# Designing a minibinder for a baseplate hub subunit

A proline, a residue that cannot donate a backbone hydrogen bond, sits within a strand at this site on the baseplate hub subunit. A pair of neighbouring histidines lies in a helical part of the same surface. Every structure and outcome here is computed, and none is measured.

Target, possibly one domain of the protein: MRKHTPRHIPKYNVTYRPLTIGDLDDTDNFIIEGDVFRHQRDYVYIMALFDSINKETVDLQIKCPECGELIKFVLNRHHIMVDEYEEKLYGNEIKISVEPHRTGKEELPELIKFVVIDGEQILWDDCKESEKEAVLDSIDYPVFKSINSALDKPAIVANIPVRCSCGYEHIVALRGLEAFLKVVG

Starting binder, 69 residues: MEQYIFRLPYGEDEEILKKAKELAEKYKKVKPKYIQLNENEFGEEYVLVSAFDGKKQVEVIFYLEEEEQ

Computed backbone of the complex, before any changes:
């Protein structure tokens, strides 16, 4: 298809265009319509990148850790998957539900969707200031680590088996937009 | 890289992954190295079986479809 032709991704209900020279990985100008989380935005970005080069594949290579020779392989856009966010309740007596990042730079309070206090589910935006303070004070270090671990899980991923001429076999694992940009760019 | 495209009826994830592995081994005579269930940007679901023929990448792709009545 010609450059600038919009495309739609049904699973995210998002419309995007192929990338242009002026696009940066921190901008969302390639998204024409739709509201997506950061990891989903990264998927749209990489699809827009493939559209902009009008290719289904990219020829890549890695250095074999066993013999040092270059292993040539192919990344196809169909290798690209999304590890989706798994919604979960966090906390001890006070439970919280957290949404994944949109910008990648949000602080935890910006990501709280709702809380459960005394068995009652309350939207974060409906909480009184005293309730918000109590919820934030209830987040101990183990809970905080669990939430951050879960927030880091959603990502675009690709897993591509490779075989070196020396017999070494490996699965090349790409995770996150930065990893893809290093190999596609 | 060599690619082969087939179709497979919908089913439980474990069953369709097992079936795709078996069919890839049977028809393309390859030993699967990685198997994944994915959905592309067009909403099409498929099982991707990745393997080798020597050093050459071989991929067998099974698009999921509804069974005919």
């Amino acid at each position: 298809m010609r450059k600038h032709t919009p495309r739609h991704i049904p699973k995210y209900n998002v419309t995007y265009r192929p990338l242009t020279i002026g696009d940066l990985d921190d901008t969302d100008n390639f998204i024409i319509e739709g509201d997506v989380f950061r990891h989903q935005r990264d998927y749209v970005y990489i699809m827009a990148l493939f559209d902009s080069i009008n290719k289904e594949t990219v020829d890549l290579q890695i250095k074999c850790p066993e013999c040092g020779e270059l292993i040539k392989f192919v990344l196809n856009r169909h290798h690209i998957m999304v590890d989706e966010y798994e919604e979960k309740l966090y906390g001890n007596e006070i439970k919280i539900s957290v949404e994944p990042h949109r910008t990648g730079k949000e602080e935890l309070p910006e990501l709280i969707k709702f809380v459960v206090i005394d068995g009652e589910q309350i939207l974060w935006d409906d909480c009184k200031e005293s309730e918000k303070e109590a919820v934030l004070d209830s987040i101990d270090y183990p809970v905080f680590k669990s939430i951050n671990s879960a927030l880091d899980k959603p990502a675009i991923v690709a897993n591509i088996p490779v075989r070196c001429s020396c017999g070494y076999e490996h699965i090349v694992a790409l995770r996150g937009l930065e990893a893809f940009l290093k190999v596609v760019g | 890289m060599e690619q082969y495209i087939f179709r497979l009826p919908y089913g439980e994830d474990e069953e369709i992954l097992k079936k795709a592995k078996e069919l890839a081994e049977k028809y393309k005579k390859v030993k699967p190295k990685y198997i994944q269930l994915n959905e592309n940007e067009f909403g099409e679901e498929y099982v991707l079986v990745s393997a080798f023929d020597g050093k050459k990448q071989v991929e067998v792709i099974f698009y999921l479809e509804e069974e005919e009545q």

Each candidate carries mutations in the binder and is compared with the template, the best design so far.

## Q57F

Q: Binder Gln57, in strand 4, rests on target Phe73 and hydrogen-bonds to the Val74 backbone. Is Q57F predicted to bind more strongly or more weakly than the template?

A: More weakly, and no reliable bound structure emerges. A ring cannot replace the amide's hydrogen bond, which probably explains the loss.

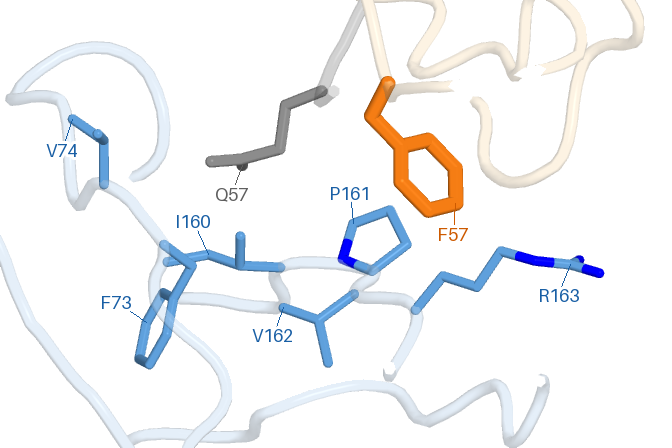
Q57F near target Phe73 and Val74, with the old side chain gray, the new one orange and target residues blue. In every panel, a dashed line is a polar contact in that particular model; the text follows the consensus of the predictions, so the two can differ.

## Y34F + E41L

Q: Binder Tyr34, in strand 2, hydrogen-bonds to target Asn159 and touches Pro161 and Ile171. Binder loop residue Glu41 contacts target Ile9, Tyr43 and Met47 and pairs with Arg77. Is Y34F + E41L deleterious to predicted binding?

A: Yes, severely, and the binder's placement becomes uncertain. Both mutations remove polar groups with target partners, so either could be responsible.

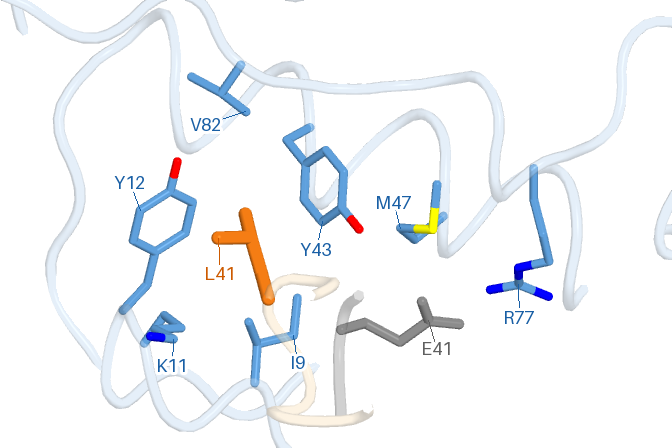
E41L near target Ile9, Tyr43, Met47 and Arg77.

## F52E

Q: Binder Phe52, in strand 3, lies against target Pro161, Val162 and Arg163. Could you help me understand how F52E affects recognition?

A: Predicted recognition suffers greatly, with no dependable complex. Despite the nearby arginine, a carboxylate is probably a poor substitute for a ring covering nonpolar surface.

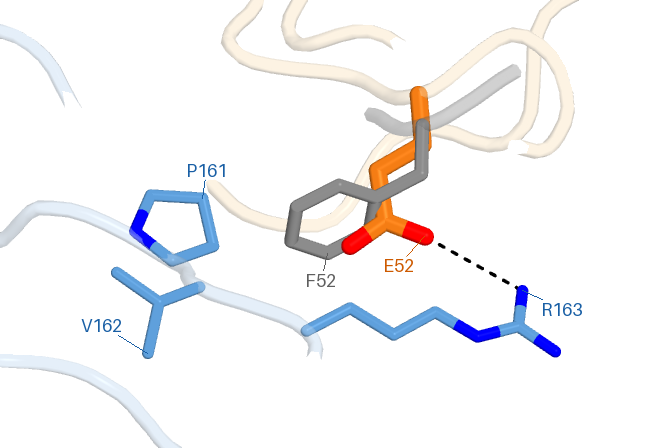
F52E beside target Pro161, Val162 and Arg163.

## L48P

Q: Binder Leu48, in strand 3, only grazes target His78 and His79. Is L48P expected to be a poorer binder than the template?

A: Yes, far poorer, with no convincing binding arrangement. So little contact is at stake that proline more likely disrupts the binder's own sheet.

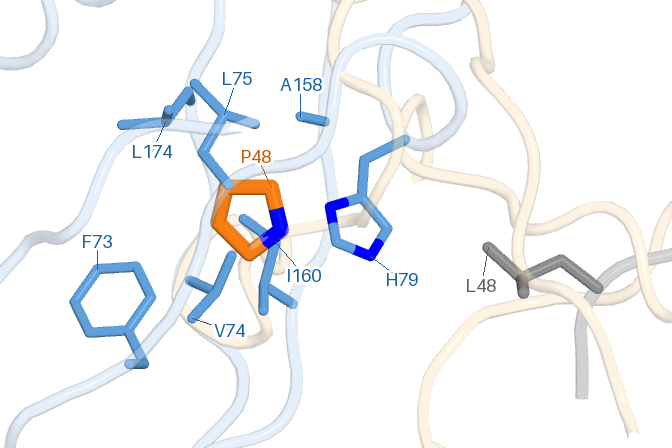
L48P laid onto the template's pose, near target Phe73, Val74 and His79.

## K31E

Q: Binder Lys31, in strand 2, has no lasting target contact. Does K31E strengthen or weaken predicted binding?

A: It strengthens it. Glu31 forms a salt bridge with target Arg163, so complementary charge is the likely reason. Binder Leu48 also settles on target His79, though Gln57 and Glu59 each give up some contact. This candidate becomes the template.

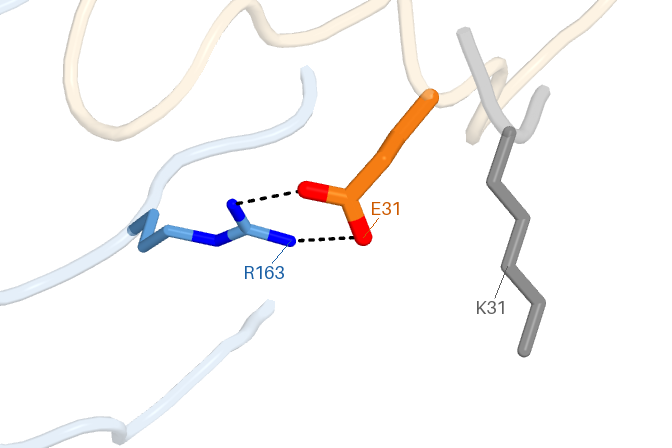
K31E beside target Arg163.

## E59L

Q: Binder Glu59, in strand 4, touches and hydrogen-bonds to target His79. Is E59L deleterious in the model?

A: No, it is advantageous. Leu59 lies against target Asn76 and His79, while binder Met1 reaches Asn76 and Gln57 regains target Phe73. Removing a charge from the interface may save more in shedding water than the hydrogen bond is worth. E59L joins the template.

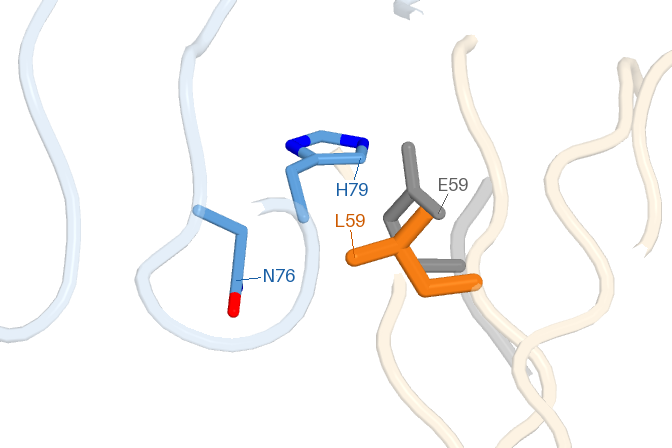
E59L beside target Asn76 and His79.

## L59A

Q: Binder Leu59 now contacts target Asn76 and His79. What does L59A do to recognition?

A: Predicted recognition looks essentially the same, although Ala59 merely brushes Asn76. This suggests that the earlier gain owes more to removing glutamate than to leucine's packing. The template keeps Leu59.

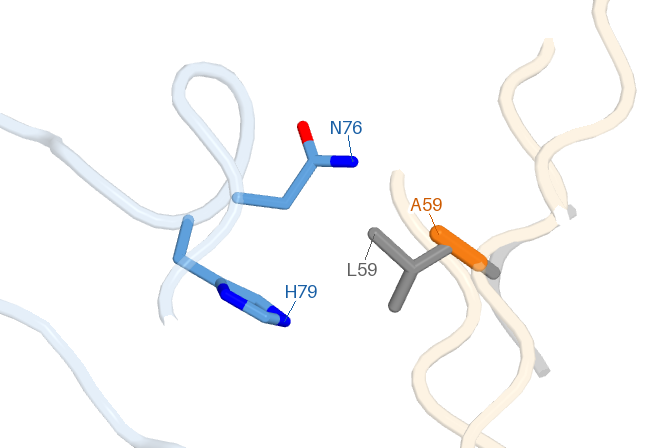
L59A beside target Asn76 and His79.

## E31D

Q: Binder Glu31 pairs with target Arg163 but is also close to the like-charged Glu169. Is E31D predicted to be a poorer binder?

A: No, an equivalent one. Asp31 keeps the salt bridge, so charge seems to matter more than length. Glu31 stays.

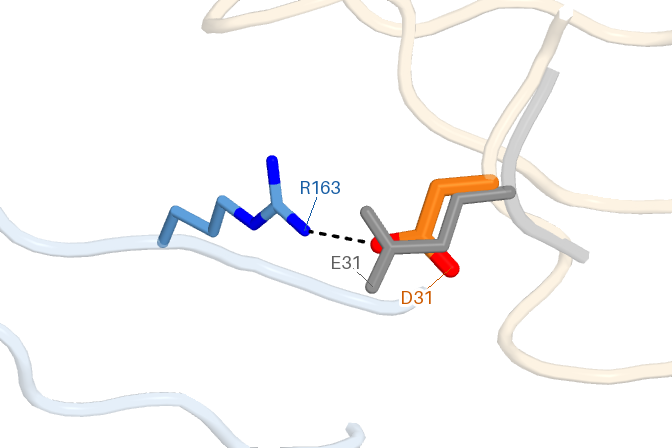
E31D beside target Arg163.

## Y46L + S50H

Q: In binder strand 3, Tyr46 leans on target His78 and hydrogen-bonds to its backbone, while Ser50 touches target Pro161. Is Y46L + S50H a stronger or weaker binder?

A: Much weaker, by prediction. His50 contacts target His79 and Pro161, but Leu46 hardly reaches His78, and binder Tyr63 loses its hydrogen bond to that histidine. Lost grip on His78 is a plausible cause, though crowding by His50 could contribute.

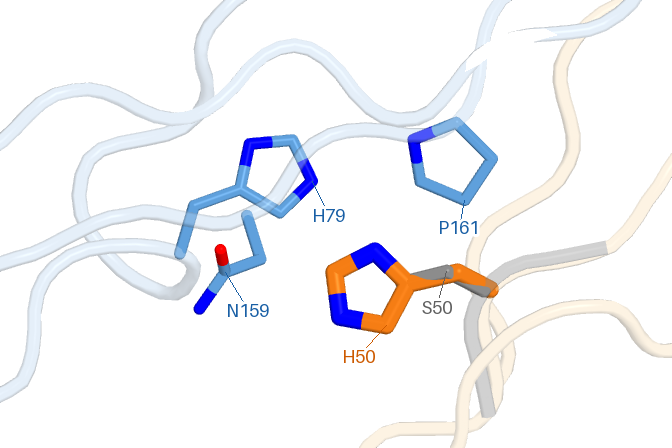
S50H among target His79, Asn159 and Pro161.

## E41R + K55M

Q: In the binder's loops, Glu41 touches target Ile9 and Tyr43 and pairs with Arg77, while Lys55 touches target Ser165. Is E41R + K55M expected to be deleterious?

A: No, it is advantageous. Arg41 keeps the Ile9 and Tyr43 contacts, reaches target Met47, hydrogen-bonds to Tyr16 and pairs with Asp51, despite the like charge of Arg77. Met55 spreads over target Arg163, Cys164 and Ser165. The new polar partners, the broader packing or both may explain the gain. Both mutations enter the template.

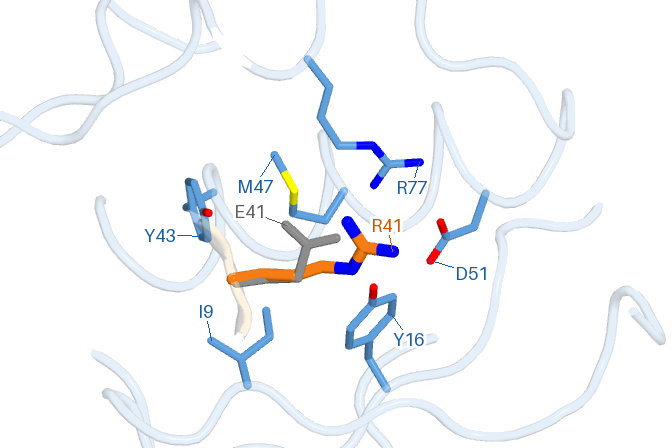
E41R among target Ile9, Tyr16, Tyr43, Met47, Asp51 and Arg77.

## N38Q + F42L

Q: Binder Asn38, in strand 2, hydrogen-bonds to the backbones of target His78 and Ile80 and touches Met81. Binder loop residue Phe42 skims target His8 and Pro10. I wonder how N38Q + F42L affects recognition?

A: It looks essentially unchanged in the model. Gln38 keeps His78 and Met81 but loses the Ile80 bond, and Leu42 remains peripheral. Binder Arg41 trades target Asp51 for Arg7 and His8, so gains may offset losses. Neither mutation is kept.

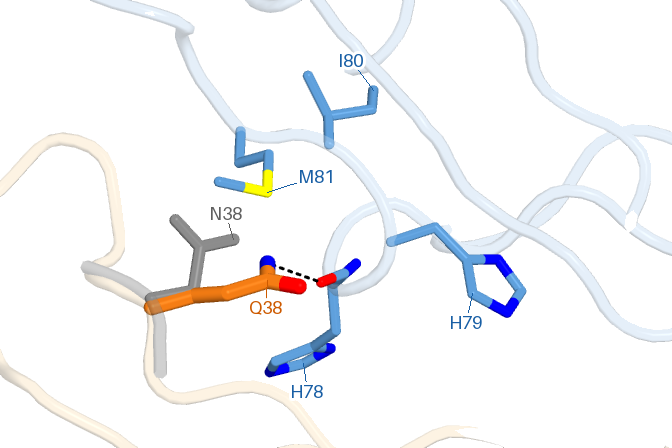
N38Q near target His78, Ile80 and Met81.

## L48W

Q: Binder Leu48 now rests on target His79. Is L48W computed to be a poorer binder?

A: Yes, poorer. Trp48 keeps His79 and adds a hydrogen bond to the target His78 backbone, while binder Gln57 loses target Phe73. The bulky ring may shift its neighbours, but the contacts give no clear explanation.

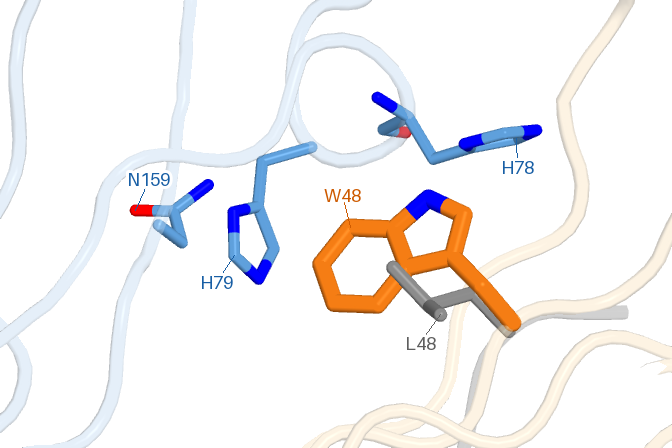
L48W near target His78, His79 and Asn159.

## D53K

Q: Binder Asp53, in strand 3, makes no persistent target contact. Is D53K predicted to bind more strongly or more weakly?

A: Far more weakly, with no trustworthy complex. Target contacts do not explain this. The aspartate may support the binder's adjacent turn.

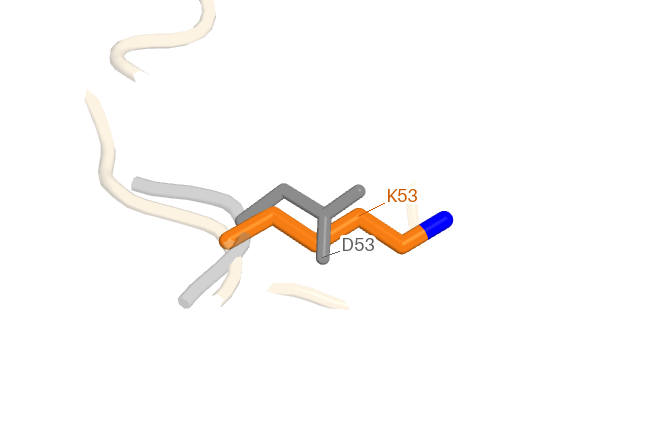
D53K laid onto the template's pose, with no target residue close enough to draw.

## Y46Q

Q: Binder Tyr46 still contacts target His78 and bonds to its backbone. Is Y46Q deleterious to modelled binding?

A: Yes, severely. Gln46 scarcely touches His78, and binder Glu31, Asn38 and Leu59 also lose interactions. Tyrosine's ring and reach seem to anchor the interface, consistent with Y46L + S50H.

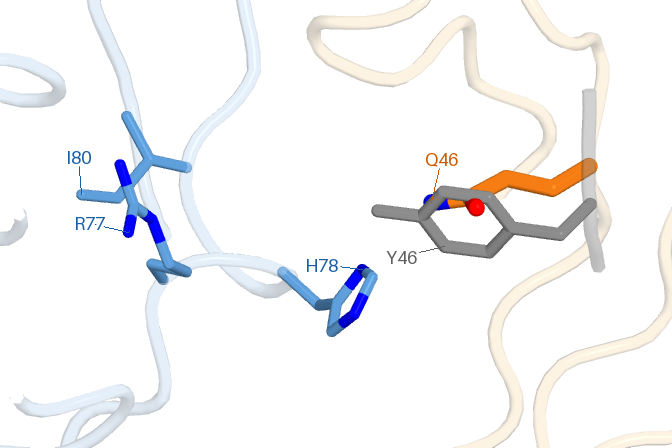
Y46Q near target Arg77, His78 and Ile80.

## F52L

Q: Binder Phe52 covers target Pro161, Val162 and Arg163. How does F52L affect recognition?

A: Predicted recognition suffers. Leu52 keeps Pro161 and Val162 but misses Arg163, and binder Tyr34 slips off target Pro161 and Ile171. Leucine probably does less harm than glutamate because it is nonpolar, yet it lacks the ring's breadth.

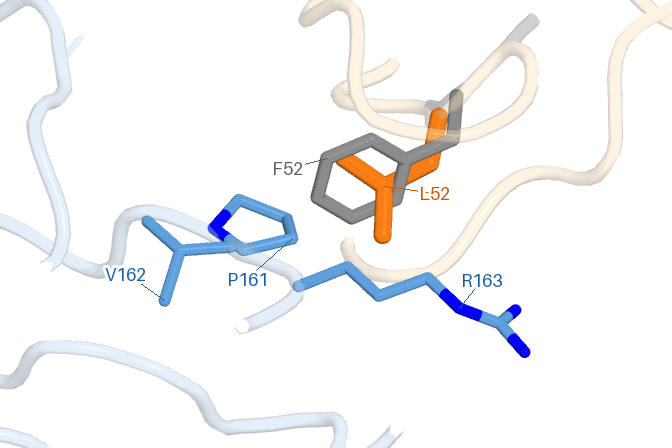
F52L beside target Pro161, Val162 and Arg163.

## N38I + Q57M

Q: Binder Asn38 bonds to the target backbone at His78 and Ile80, and binder Gln57 does so at Val74. Is N38I + Q57M expected to be a poorer binder?

A: Yes, far poorer, and no reliable placement is found. Both mutations remove amides that hold the target backbone, a likely cause, though their shares cannot be separated.

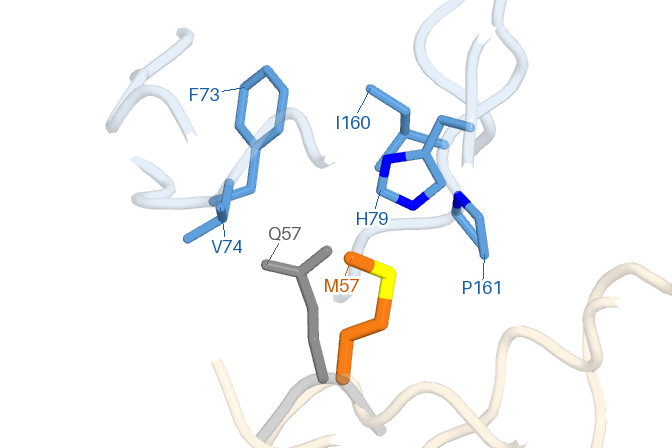
Q57M near target Phe73, Val74 and Pro161.

## F42I + F52I

Q: Binder Phe42 lightly touches target His8 and Pro10, while Phe52 spans target Pro161 to Arg163. Does F42I + F52I strengthen or weaken predicted binding?

A: It weakens it greatly, leaving the bound structure uncertain. The other results at position 52 make F52I the likelier cause, but F42I may contribute.

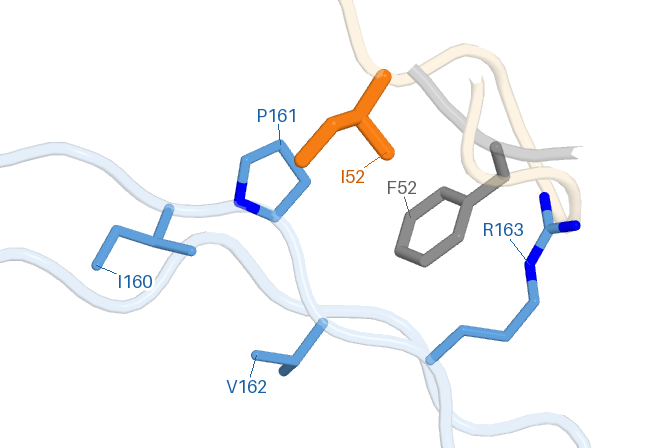
F52I laid onto the template's pose, near target Pro161, Val162 and Arg163.

## The resulting design

The best design carries K31E + E41R + K55M + E59L. It is predicted to bind far better than the starting design, with a confidently modelled interface.

Final binder: MEQYIFRLPYGEDEEILKKAKELAEKYKKVEPKYIQLNENRFGEEYVLVSAFDGMKQVLVIFYLEEEEQ

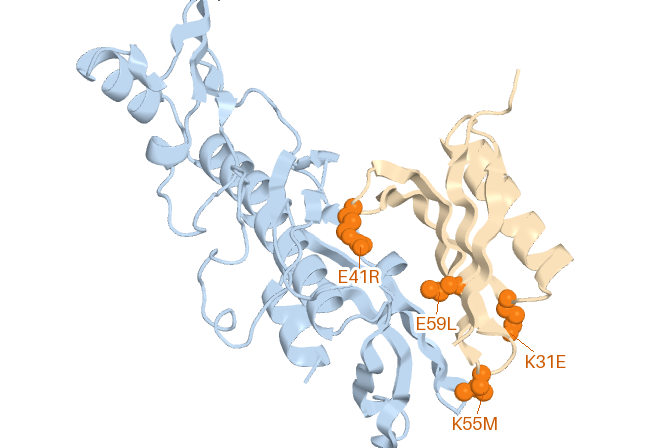
The final complex, with the target pale blue, the binder pale orange and side chains that differ from the start as orange spheres.

## What this target wants

The predictions favor aromatic anchors: binder Phe52 over target Pro161 to Arg163, and binder Tyr46 against target His78. They also favor keeping polar groups at binder Gln57 and Asn38, which hold the target backbone, and at Tyr34, beside target Asn159. The evidence for Asn38 and Tyr34 comes only from paired mutations.

Binder position 31 does best with an acid facing target Arg163, and position 59 with leucine or alanine near target Asn76. Binder Arg41, reaching target Tyr16 and Asp51, and Met55, along target Arg163 to Ser165, are favored as a pair.

The predictions argue against replacing either aromatic anchor, phenylalanine at binder position 57, proline or tryptophan at 48, and lysine at 53, even though Asp53 has no lasting contact with the target.